A binder for WtpC, a molybdate/tungstate import ATP-binding protein from Candidatus Marsarchaeota, faces a chemically mixed site. Greasy and aromatic side chains lie among charged residues and exposed backbone, so a nanobody must cover the former without stranding polar groups that would otherwise bond to water. Every structure and binding effect described here is computed rather than measured.

Target sequence: MLEAEFTKRLNSFVLNAKLKGEGWTCVTGKNGSGKTTLLNCLSGIYQIDSGFIKLDGLDISRLPLEKRGFVLVNPNTYIPSLSVDEHIRWGFRLKKIEVKEEELQKVKQALGINFEGRVSKLSVGQRIRVSLATALLAQPKAILVDEAFSNISEKQSFLKEFKTLTKERRIMVIYTTQEIDDSRFSEYHYHIEDGVLNALKQV

Starting nanobody: QLQLVESGGGLVQAGGSMRLSCAASRNIIGYEMGWHRQAPGKQRELVAKIFDESTLYADSVKGRFTISRDNTKNTVYLQMNSLKVEDTAVYYCAAFYFPIGLDYWGQGTQVTVSS

Backbone model:
Amino acid sequence: MLEAEFTKRLNSFVLNAKLKGEGWTCVTGKNGSGKTTLLNCLSGIYQIDSGFIKLDGLDISRLPLEKRGFVLVNPNTYIPSLSVDEHIRWGFRLKKIEVKEEELQKVKQALGINFEGRVSKLSVGQRIRVSLATALLAQPKAILVDEAFSNISEKQSFLKEFKTLTKERRIMVIYTTQEIDDSRFSEYHYHIEDGVLNALKQV
Amino acid sequence: QLQLVESGGGLVQAGGSMRLSCAASRNIIGYEMGWHRQAPGKQRELVAKIFDESTLYADSVKGRFTISRDNTKNTVYLQMNSLKVEDTAVYYCAAFYFPIGLDYWGQGTQVTVSS
């Protein structure tokens, strides 16, 4: 359970966030509404000015970003020096989590990763698939997706598979999008406008 | 915040060797580390990157430069051999943390190769 109620000021922009999330949470809004600021605050890239961020009842607001147990995915969150195979193994090798080869291949198949080579040479959509697989197998507390799903071909099929994999592992997902229809994949839906979140759906 | 401090730069004759060091303020396990350089009037360019045992080199330095890391000392090295005048630049240490997508940069160290 993620619970957040906080204020963050950036120049003339003010984010007033109030949200609760479990499983999949969608945040819809236009560019400039505060979607990226929200995720940067949750991840610890930005320190909040007031309020709290609680993960499973524990206040993590003052934890450094390395200790929050989150992975942020956007079009630029990939390791250019690694091959696809090396990249996907990053998290579970680093954390010494045992992942059987069978499980690895099932994840790659489910996420449509049938390509190889150096990640820096991939298309944006391919890099995002690789980054999401990497994040999944690192077993974080949550994956924060900053408008990265819009770059995925066969989005409905992909998101169905990704949701199944994250739920099996009890990984929360908080994703931002400009497309209202993308909320159909989430249990919770907020709309952000001018730095203010409004709850729209819990069904 | 991760801080990076470069050292080891200076003046060297063409054909010579030099070793740069980059000290990180904390554990660099899980980071992709690298070296970039910027010659006067030029854009900053990649020199080398390292993650775990995987390395990537710019074509202009391949075979002459070697990147390495010592995780117990939180330090990254760039061994530069067979130096050329065109290697003259400010060399920057960089770190990338995948889970958050953040880049960290050092202040740079000057390397000058005289003919």
């Amino acid at each position: 359970m993620l619970e957040a109620e906080f204020t963050k000021r950036l120049n003339s922009f003010v984010l007033n966030a109030k949200l609760k999330g479990e499983g999949w949470t969608c945040v819809t809004g236009k560019n400039g509404s505060g979607k990226t600021t929200l995720l940067n605050c949750l991840s610890g890239i930005y320190q909040i000015d007031s309020g709290f961020i609680k993960l499973d009842g524990l206040d993590i607001s003052r934890l450094p970003l390395e200790k929050r147990g989150f992975v942020l995915v956007n079009p630029n969150t990939y390791i250019p020096s690694l091959s696809v195979d090396e990249h996907i193994r990053w998290g579970f090798r680093l954390k010494k989590i045992e992942v059987k080869e069978e499980e690895l291949q099932k994840v790659k198949q489910a996420l449509g990763i049938n390509f190889e080579g150096r990640v820096s040479k991939l298309s944006v959509g391919q890099r995002i698939r690789v980054s999401l697989a990497t994040a999944l197998l690192a077993q974080p507390k949550a994956i924060l997706v900053d408008e990265a799903f819009s770059n995925i071909s066969e989005k409905q099929s992909f998101l169905k598979e990704f949701k199944t994999l994250t739920k099996e592992r009890r990984i929360m997902v908080i994703y931002t999008t400009q497309e209202i229809d993308d909320s159909r994949f989430s249990e919770y839906h907020y709309h952000i406008e001018d730095g203010v979140l409004n709850a729209l759906k819990q069904v | 915040q991760l801080q990076l401090v470069e050292s080891g730069g200076g003046l060297v004759q063409a054909g010579g060797s030099m070793r740069l060091s980059c000290a990180a303020s904390r554990n660099i396990i899980g980071y992709e580390m690298g070296w970039h350089r910027q010659a006067p009037g030029k854009q900053r360019e990649l020199v080398a990157k390292i993650f775990d045992e995987s390395t990537l080199y710019a074509d202009s330095v391949k075979g002459r430069f070697t990147i390495s890391r010592d995780n117990t000392k939180n330090t990254v090295y760039l061994q530069m051999n067979s130096l050329k005048v065109e290697d003259t630049a400010v060399y920057y240490c960089a770190a990338f943390y995948f889970p958050i997508g953040l880049d960290y940069w050092g202040q740079g160290t000057q390397v000058t190769v005289s003919s």

Numbering runs sequentially along each chain, without an antibody scheme. Each mutant is built on and compared with the working design, the best so far.

What do Y97N and F98M do in CDR3? Tyr97 rests on target Leu65 and Glu66, while Phe98 nestles among target residues including Tyr78, Ile79, His87 and Trp90.

Result: Predicted binding is sharply reduced, and the starting design stays. No reliable bound arrangement emerges. Losing two rings probably removes much of the loop's packing, though their shares cannot be separated.

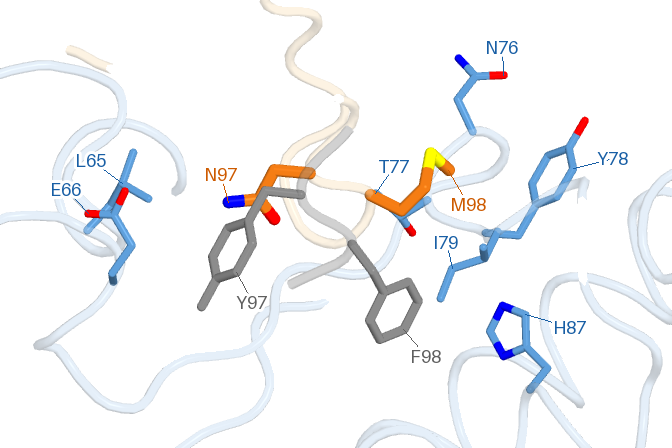
Y97N and F98M overlaid on the earlier pose near target Leu65, Glu66 and Tyr78, with old side chains gray, new ones orange and target residues blue. Here and below, any dashes link polar atoms that lie close in one sampled model; the text goes by what most predictions agree on, which may be fewer bonds.

How does G30D fare in CDR1? Gly30 only grazes target Trp90 and Leu94.

Result: Predicted binding is improved, and this becomes the working design. Asp30 lies against Trp90 and forms a salt bridge with target Arg93, which also bonds to the backbone of binder Ile29. A side chain here likely uses surface that glycine leaves empty.

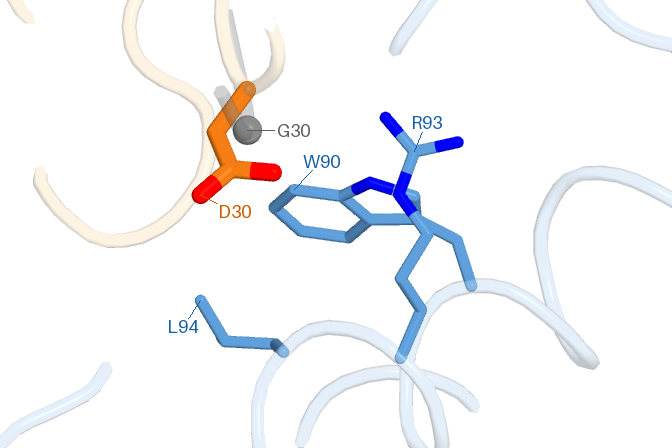
G30D beside target Trp90, Arg93 and Leu94.

What about E53T with I100Y? Glu53 in CDR2 has no lasting partner, while Ile100 in CDR3 touches target Ser43, Ile45 and Leu65.

Result: The pair is expected to help and is carried forward. Tyr100 keeps those contacts, reaches target Phe70 and hydrogen-bonds to the backbone of Leu65 and Phe70. Thr53 remains unengaged, so tyrosine is the likelier contributor, although this mutant does not isolate it.

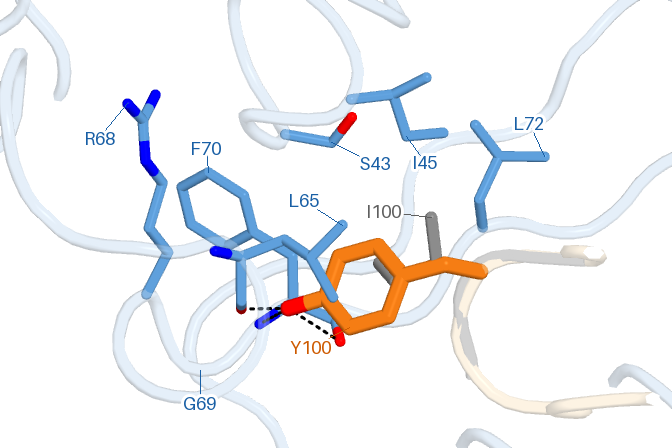
I100Y among target Ser43, Ile45, Leu65 and Phe70.

What follows from F51L in CDR2? Phe51 sits against target Ile79, Leu82 and Trp90.

Result: Predicted binding is greatly reduced, so Phe51 stays. Leu51 holds only Trp90, the nanobody shifts, and its Glu32 loses a bond to the backbone of target Ser81. Leucine seems too small to span this patch as a flat ring does.

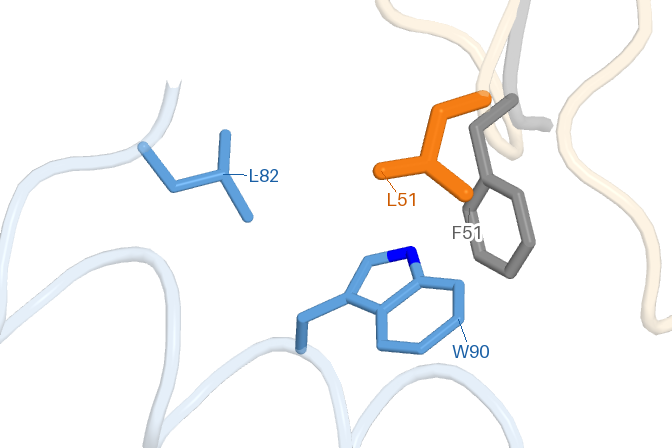
F51L near target Leu82 and Trp90, with the old binder overlaid on the new pose.

How do F51Y and G101Q behave together? Phe51 covers that same hydrophobic patch, and Gly101 in CDR3 just brushes target Thr77.

Result: They are expected to hurt and are set aside. The nanobody docks differently, with Tyr51 on target Leu94 and Gln101 against target Thr77, Trp90, Ser131 and Thr134. Glutamine may compete for the space binder Phe98 normally fills, but this pair alone cannot assign blame.

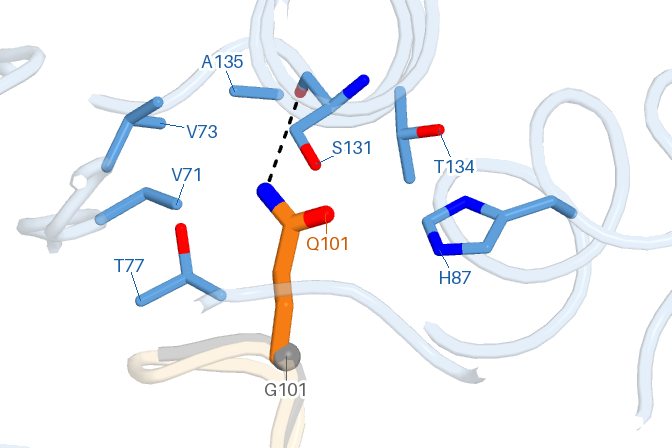
G101Q near target Thr77, Ser131 and Thr134, with the old binder overlaid on the new pose.

What does Y100L do? Tyr100 combines packing with hydrogen bonds to the target backbone at Leu65 and Phe70.

Result: Predicted binding is strongly reduced, and tyrosine is kept. Leu100 still touches target Ser43, Ile45 and Leu65, but loses the Phe70 packing and the hydrogen bonds. Those losses plausibly explain the cost in this design.

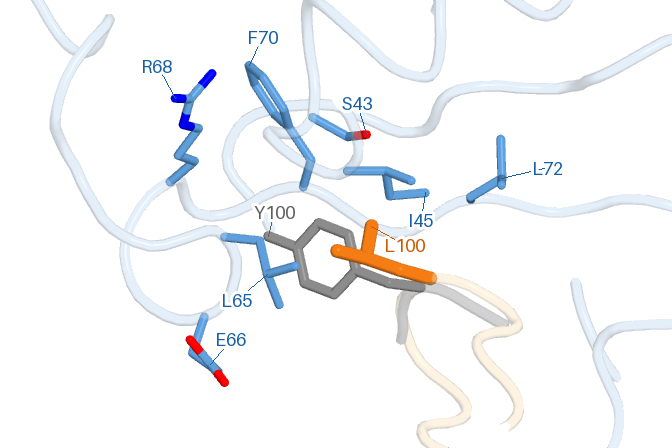
Y100L beside target Ile45, Leu65 and Phe70.

And D103T? Asp103, near the end of CDR3, makes no persistent contact with the target.

Result: Predicted binding is essentially unchanged, and the working design stands. Thr103 finds no partner either, which probably makes the charge dispensable. Binder Leu102 slips off target Leu65 at no evident cost.

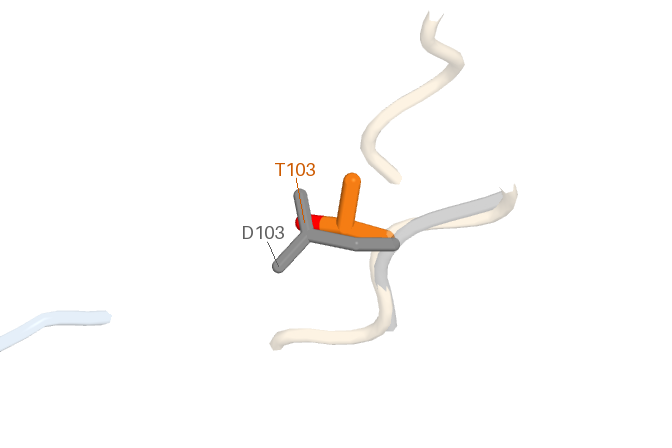
D103T, with no target residue near enough to draw.

What happens with D52G and Y100Q? Asp52 in CDR2 forms a salt bridge with target Arg93, and Tyr100 lies across target Ser43, Ile45, Leu65 and Phe70.

Result: Predicted binding is reduced, so neither is adopted. Gln100 preserves the bonds to the target backbone but packs only against Leu65, and Gly52 gives up the salt bridge. Either loss could be responsible.

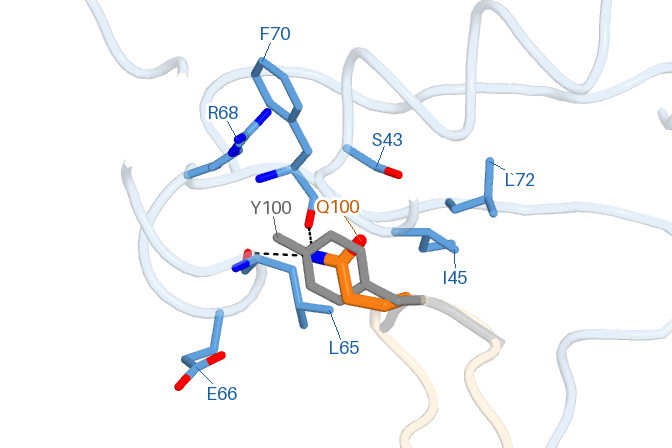
Y100Q near target Ser43, Ile45, Leu65 and Phe70.

How does E32D, a shorter acid in CDR1, perform? Glu32 touches target Ile79 and Pro80 and hydrogen-bonds to both the backbone and side chain of target Ser81.

Result: It is expected to hurt badly, and Glu32 remains. Asp32 retains only the Ile79 contact. The charge is the same, so the likely problem is reach: one methylene less leaves the carboxylate short of Ser81.

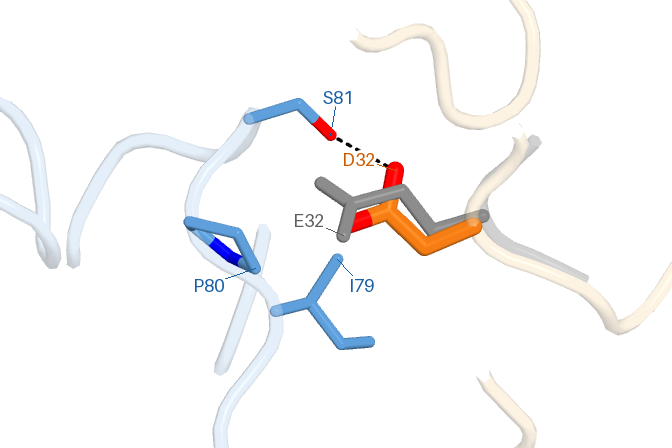
E32D beside target Ile79, Pro80 and Ser81.

What does F51Y do alone? It adds a hydroxyl to the CDR2 ring that meets target Ile79, Leu82 and Trp90.

Result: Predicted binding is improved, and Tyr51 joins the working design. It keeps the packing, hydrogen-bonds to Trp90, and bonds through its own backbone to target Ser81. Tyrosine apparently adds polar contact without sacrificing shape. This points to G101Q, alone or in combination, as the trouble in the earlier pair.

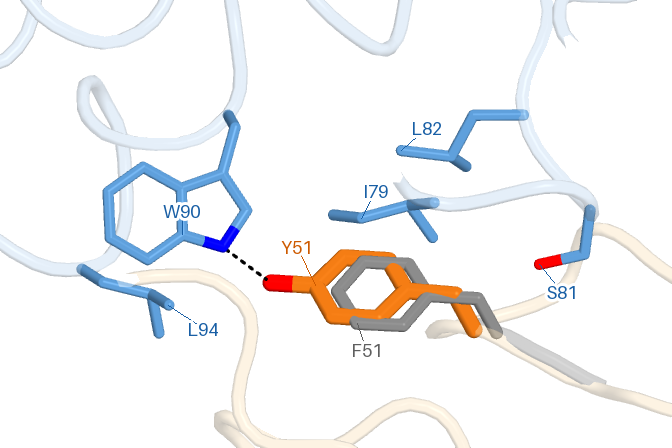
F51Y among target Ile79, Ser81, Leu82 and Trp90.

What comes of F96A with F98Y in CDR3? Phe96 touches target Thr77, and Phe98 is surrounded by target Thr77, Tyr78, Ile79, His87, Trp90 and Thr134.

Result: Predicted binding is severely reduced, and both phenylalanines stay. The mutant cannot be placed on the target with confidence. Alanine removes packing, and a hydroxyl may fit poorly in the enclosed space at binder position 98, but neither idea is tested separately.

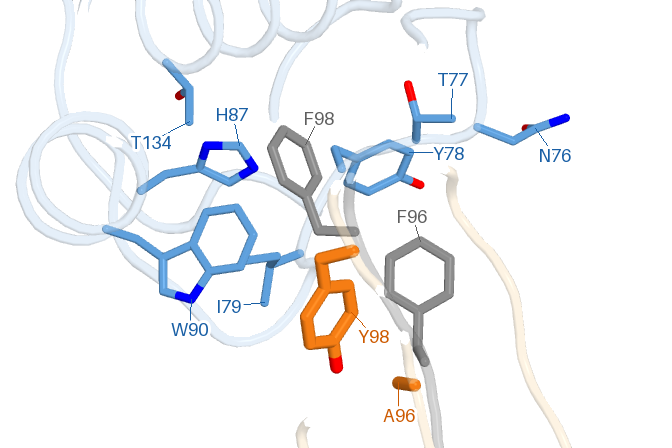
F96A and F98Y near target Thr77, Tyr78, His87 and Trp90.

How about E32R, P99N and Y100W together? Glu32 bonds to target Ser81 and Tyr100 to target Leu65 and Phe70. Pro99 in CDR3 leans on target Trp90 and shares a backbone hydrogen bond with target Leu72.

Result: The trio is expected to hurt greatly and is dropped. With no trustworthy complex to inspect, the reversed charge, the looser loop and the bulkier ring are all possible causes.

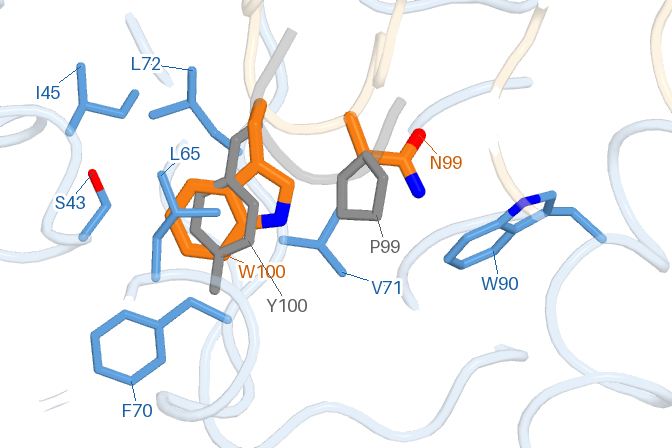
P99N and Y100W overlaid on the earlier pose near target Leu65, Phe70, Leu72 and Trp90.

What is the effect of Y100F? It removes just the hydroxyl from Tyr100, which bonds to the target backbone at Leu65 and Phe70.

Result: Predicted binding is reduced, so the working design is retained. Phe100 packs against the same residues but makes no hydrogen bonds, suggesting that the hydroxyl is useful when a ring occupies this position.

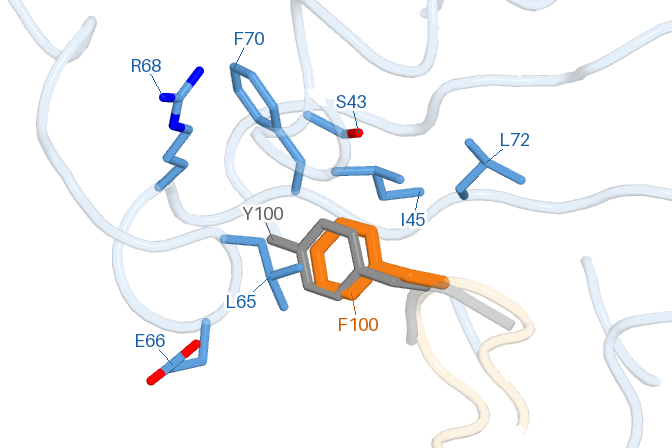
Y100F beside target Ile45, Leu65 and Phe70.

Where do P99Y and L102V lead? Within CDR3, Pro99 meets target Leu72 and Trp90, and Leu102 rests on target Ile45 and Leu65.

Result: Predicted binding is heavily reduced, and neither is kept. No dependable pose is found. Proline may hold the loop in shape for its backbone bond, though the shorter valine could also contribute to the loss.

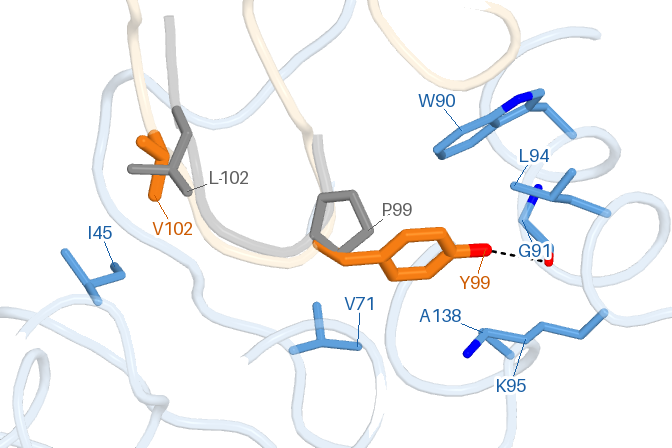
P99Y and L102V near target Ile45, Val71, Trp90 and Leu94.

What does I50H change in CDR2? Ile50 makes only glancing contact with target Ser81.

Result: This substitution is expected to hurt a great deal, so Ile50 stays. His50 has no stable target contact, the nanobody shifts, and its Glu32 loses hold of target Ile79 and the Ser81 backbone. Isoleucine may support the binding loops from within the nanobody.

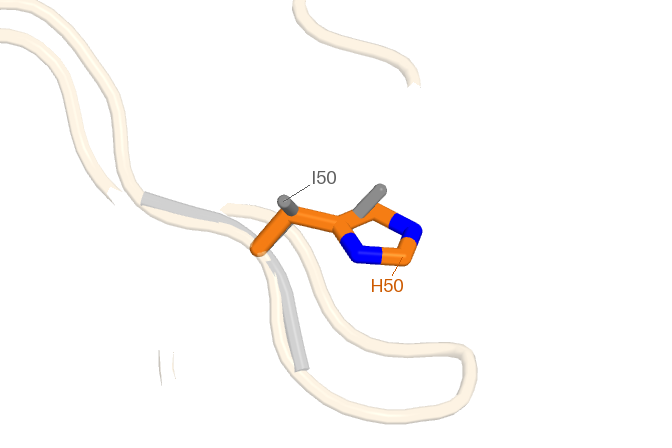
I50H with the old binder overlaid on the new pose and no target residue near enough to draw.

How do D30Y, Y100I and D103T combine? Asp30 now touches target Leu94, Tyr100 packs and bonds around target Leu65 and Phe70, and Asp103 has no regular partner.

Result: Predicted binding is improved, and all three enter the working design. Tyr30 lies on Leu94, Ile100 touches target Ile45 and Leu65 without hydrogen bonds, and Thr103 stays free. Binder Phe98 also regains target Ser131. A ring may suit Leu94 better than an acid does, but no substitution can take sole credit. The contacts do not explain why isoleucine is tolerated here when leucine fares so poorly.

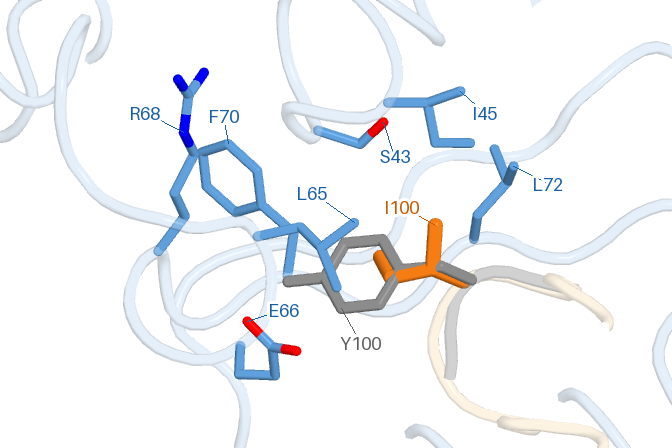
Y100I among target Ser43, Ile45, Leu65 and Phe70.

What about R26P in CDR1? Arg26 forms a salt bridge with target Glu66.

Result: Predicted binding is about unchanged, and Arg26 is retained. Pro26 makes no lasting contact, so the bridge seems to add little, as is common for charge pairs exposed to water.

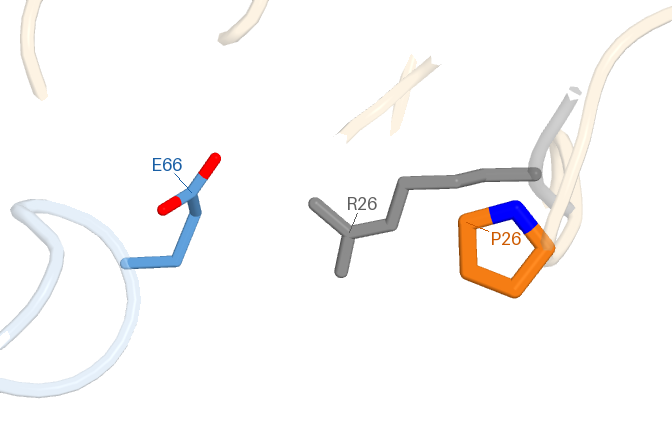
R26P beside target Glu66.

The best design overall is the D30Y, Y100I and D103T mutant. It differs from the start by G30Y, F51Y, E53T and D103T, with greatly improved predicted binding and a confidently modelled interface.

Final sequence: QLQLVESGGGLVQAGGSMRLSCAASRNIIYYEMGWHRQAPGKQRELVAKIYDTSTLYADSVKGRFTISRDNTKNTVYLQMNSLKVEDTAVYYCAAFYFPIGLTYWGQGTQVTVSS

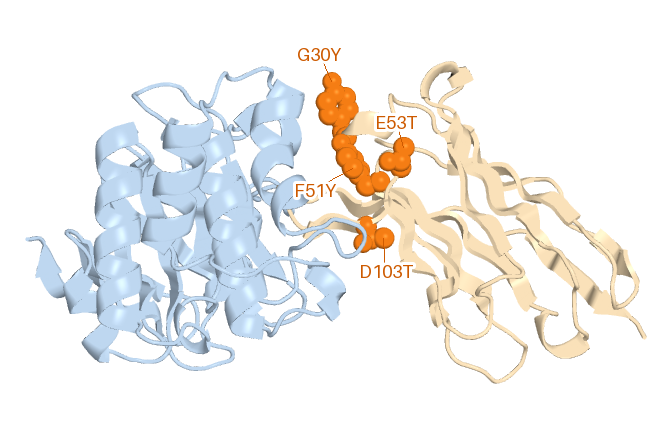
The whole final complex, with the target pale blue, the binder pale orange and side chains that differ from the start as orange spheres.

The predictions favor a binder that gathers rings around target Trp90: Phe98 in the adjoining pocket, Pro99 bonded to the target backbone at Leu72, and Tyr51 supplying both packing and a hydrogen bond. They also favor the full reach of binder Glu32 toward target Ser81, and a side chain at binder position 30, with tyrosine against target Leu94 in the best design. Binder position 100 needs to cover target Ile45 and Leu65. Tyrosine beats phenylalanine and leucine there, while isoleucine serves in the top combination.

Binder positions 26 and 103 appear tolerant. The changes to avoid for predicted binding are shortening Glu32, removing the ring at position 51 and putting histidine in place of Ile50. On the evidence of combined substitutions, it is also safer to leave the nanobody's Phe96 through Pro99 and Gly101 as they are.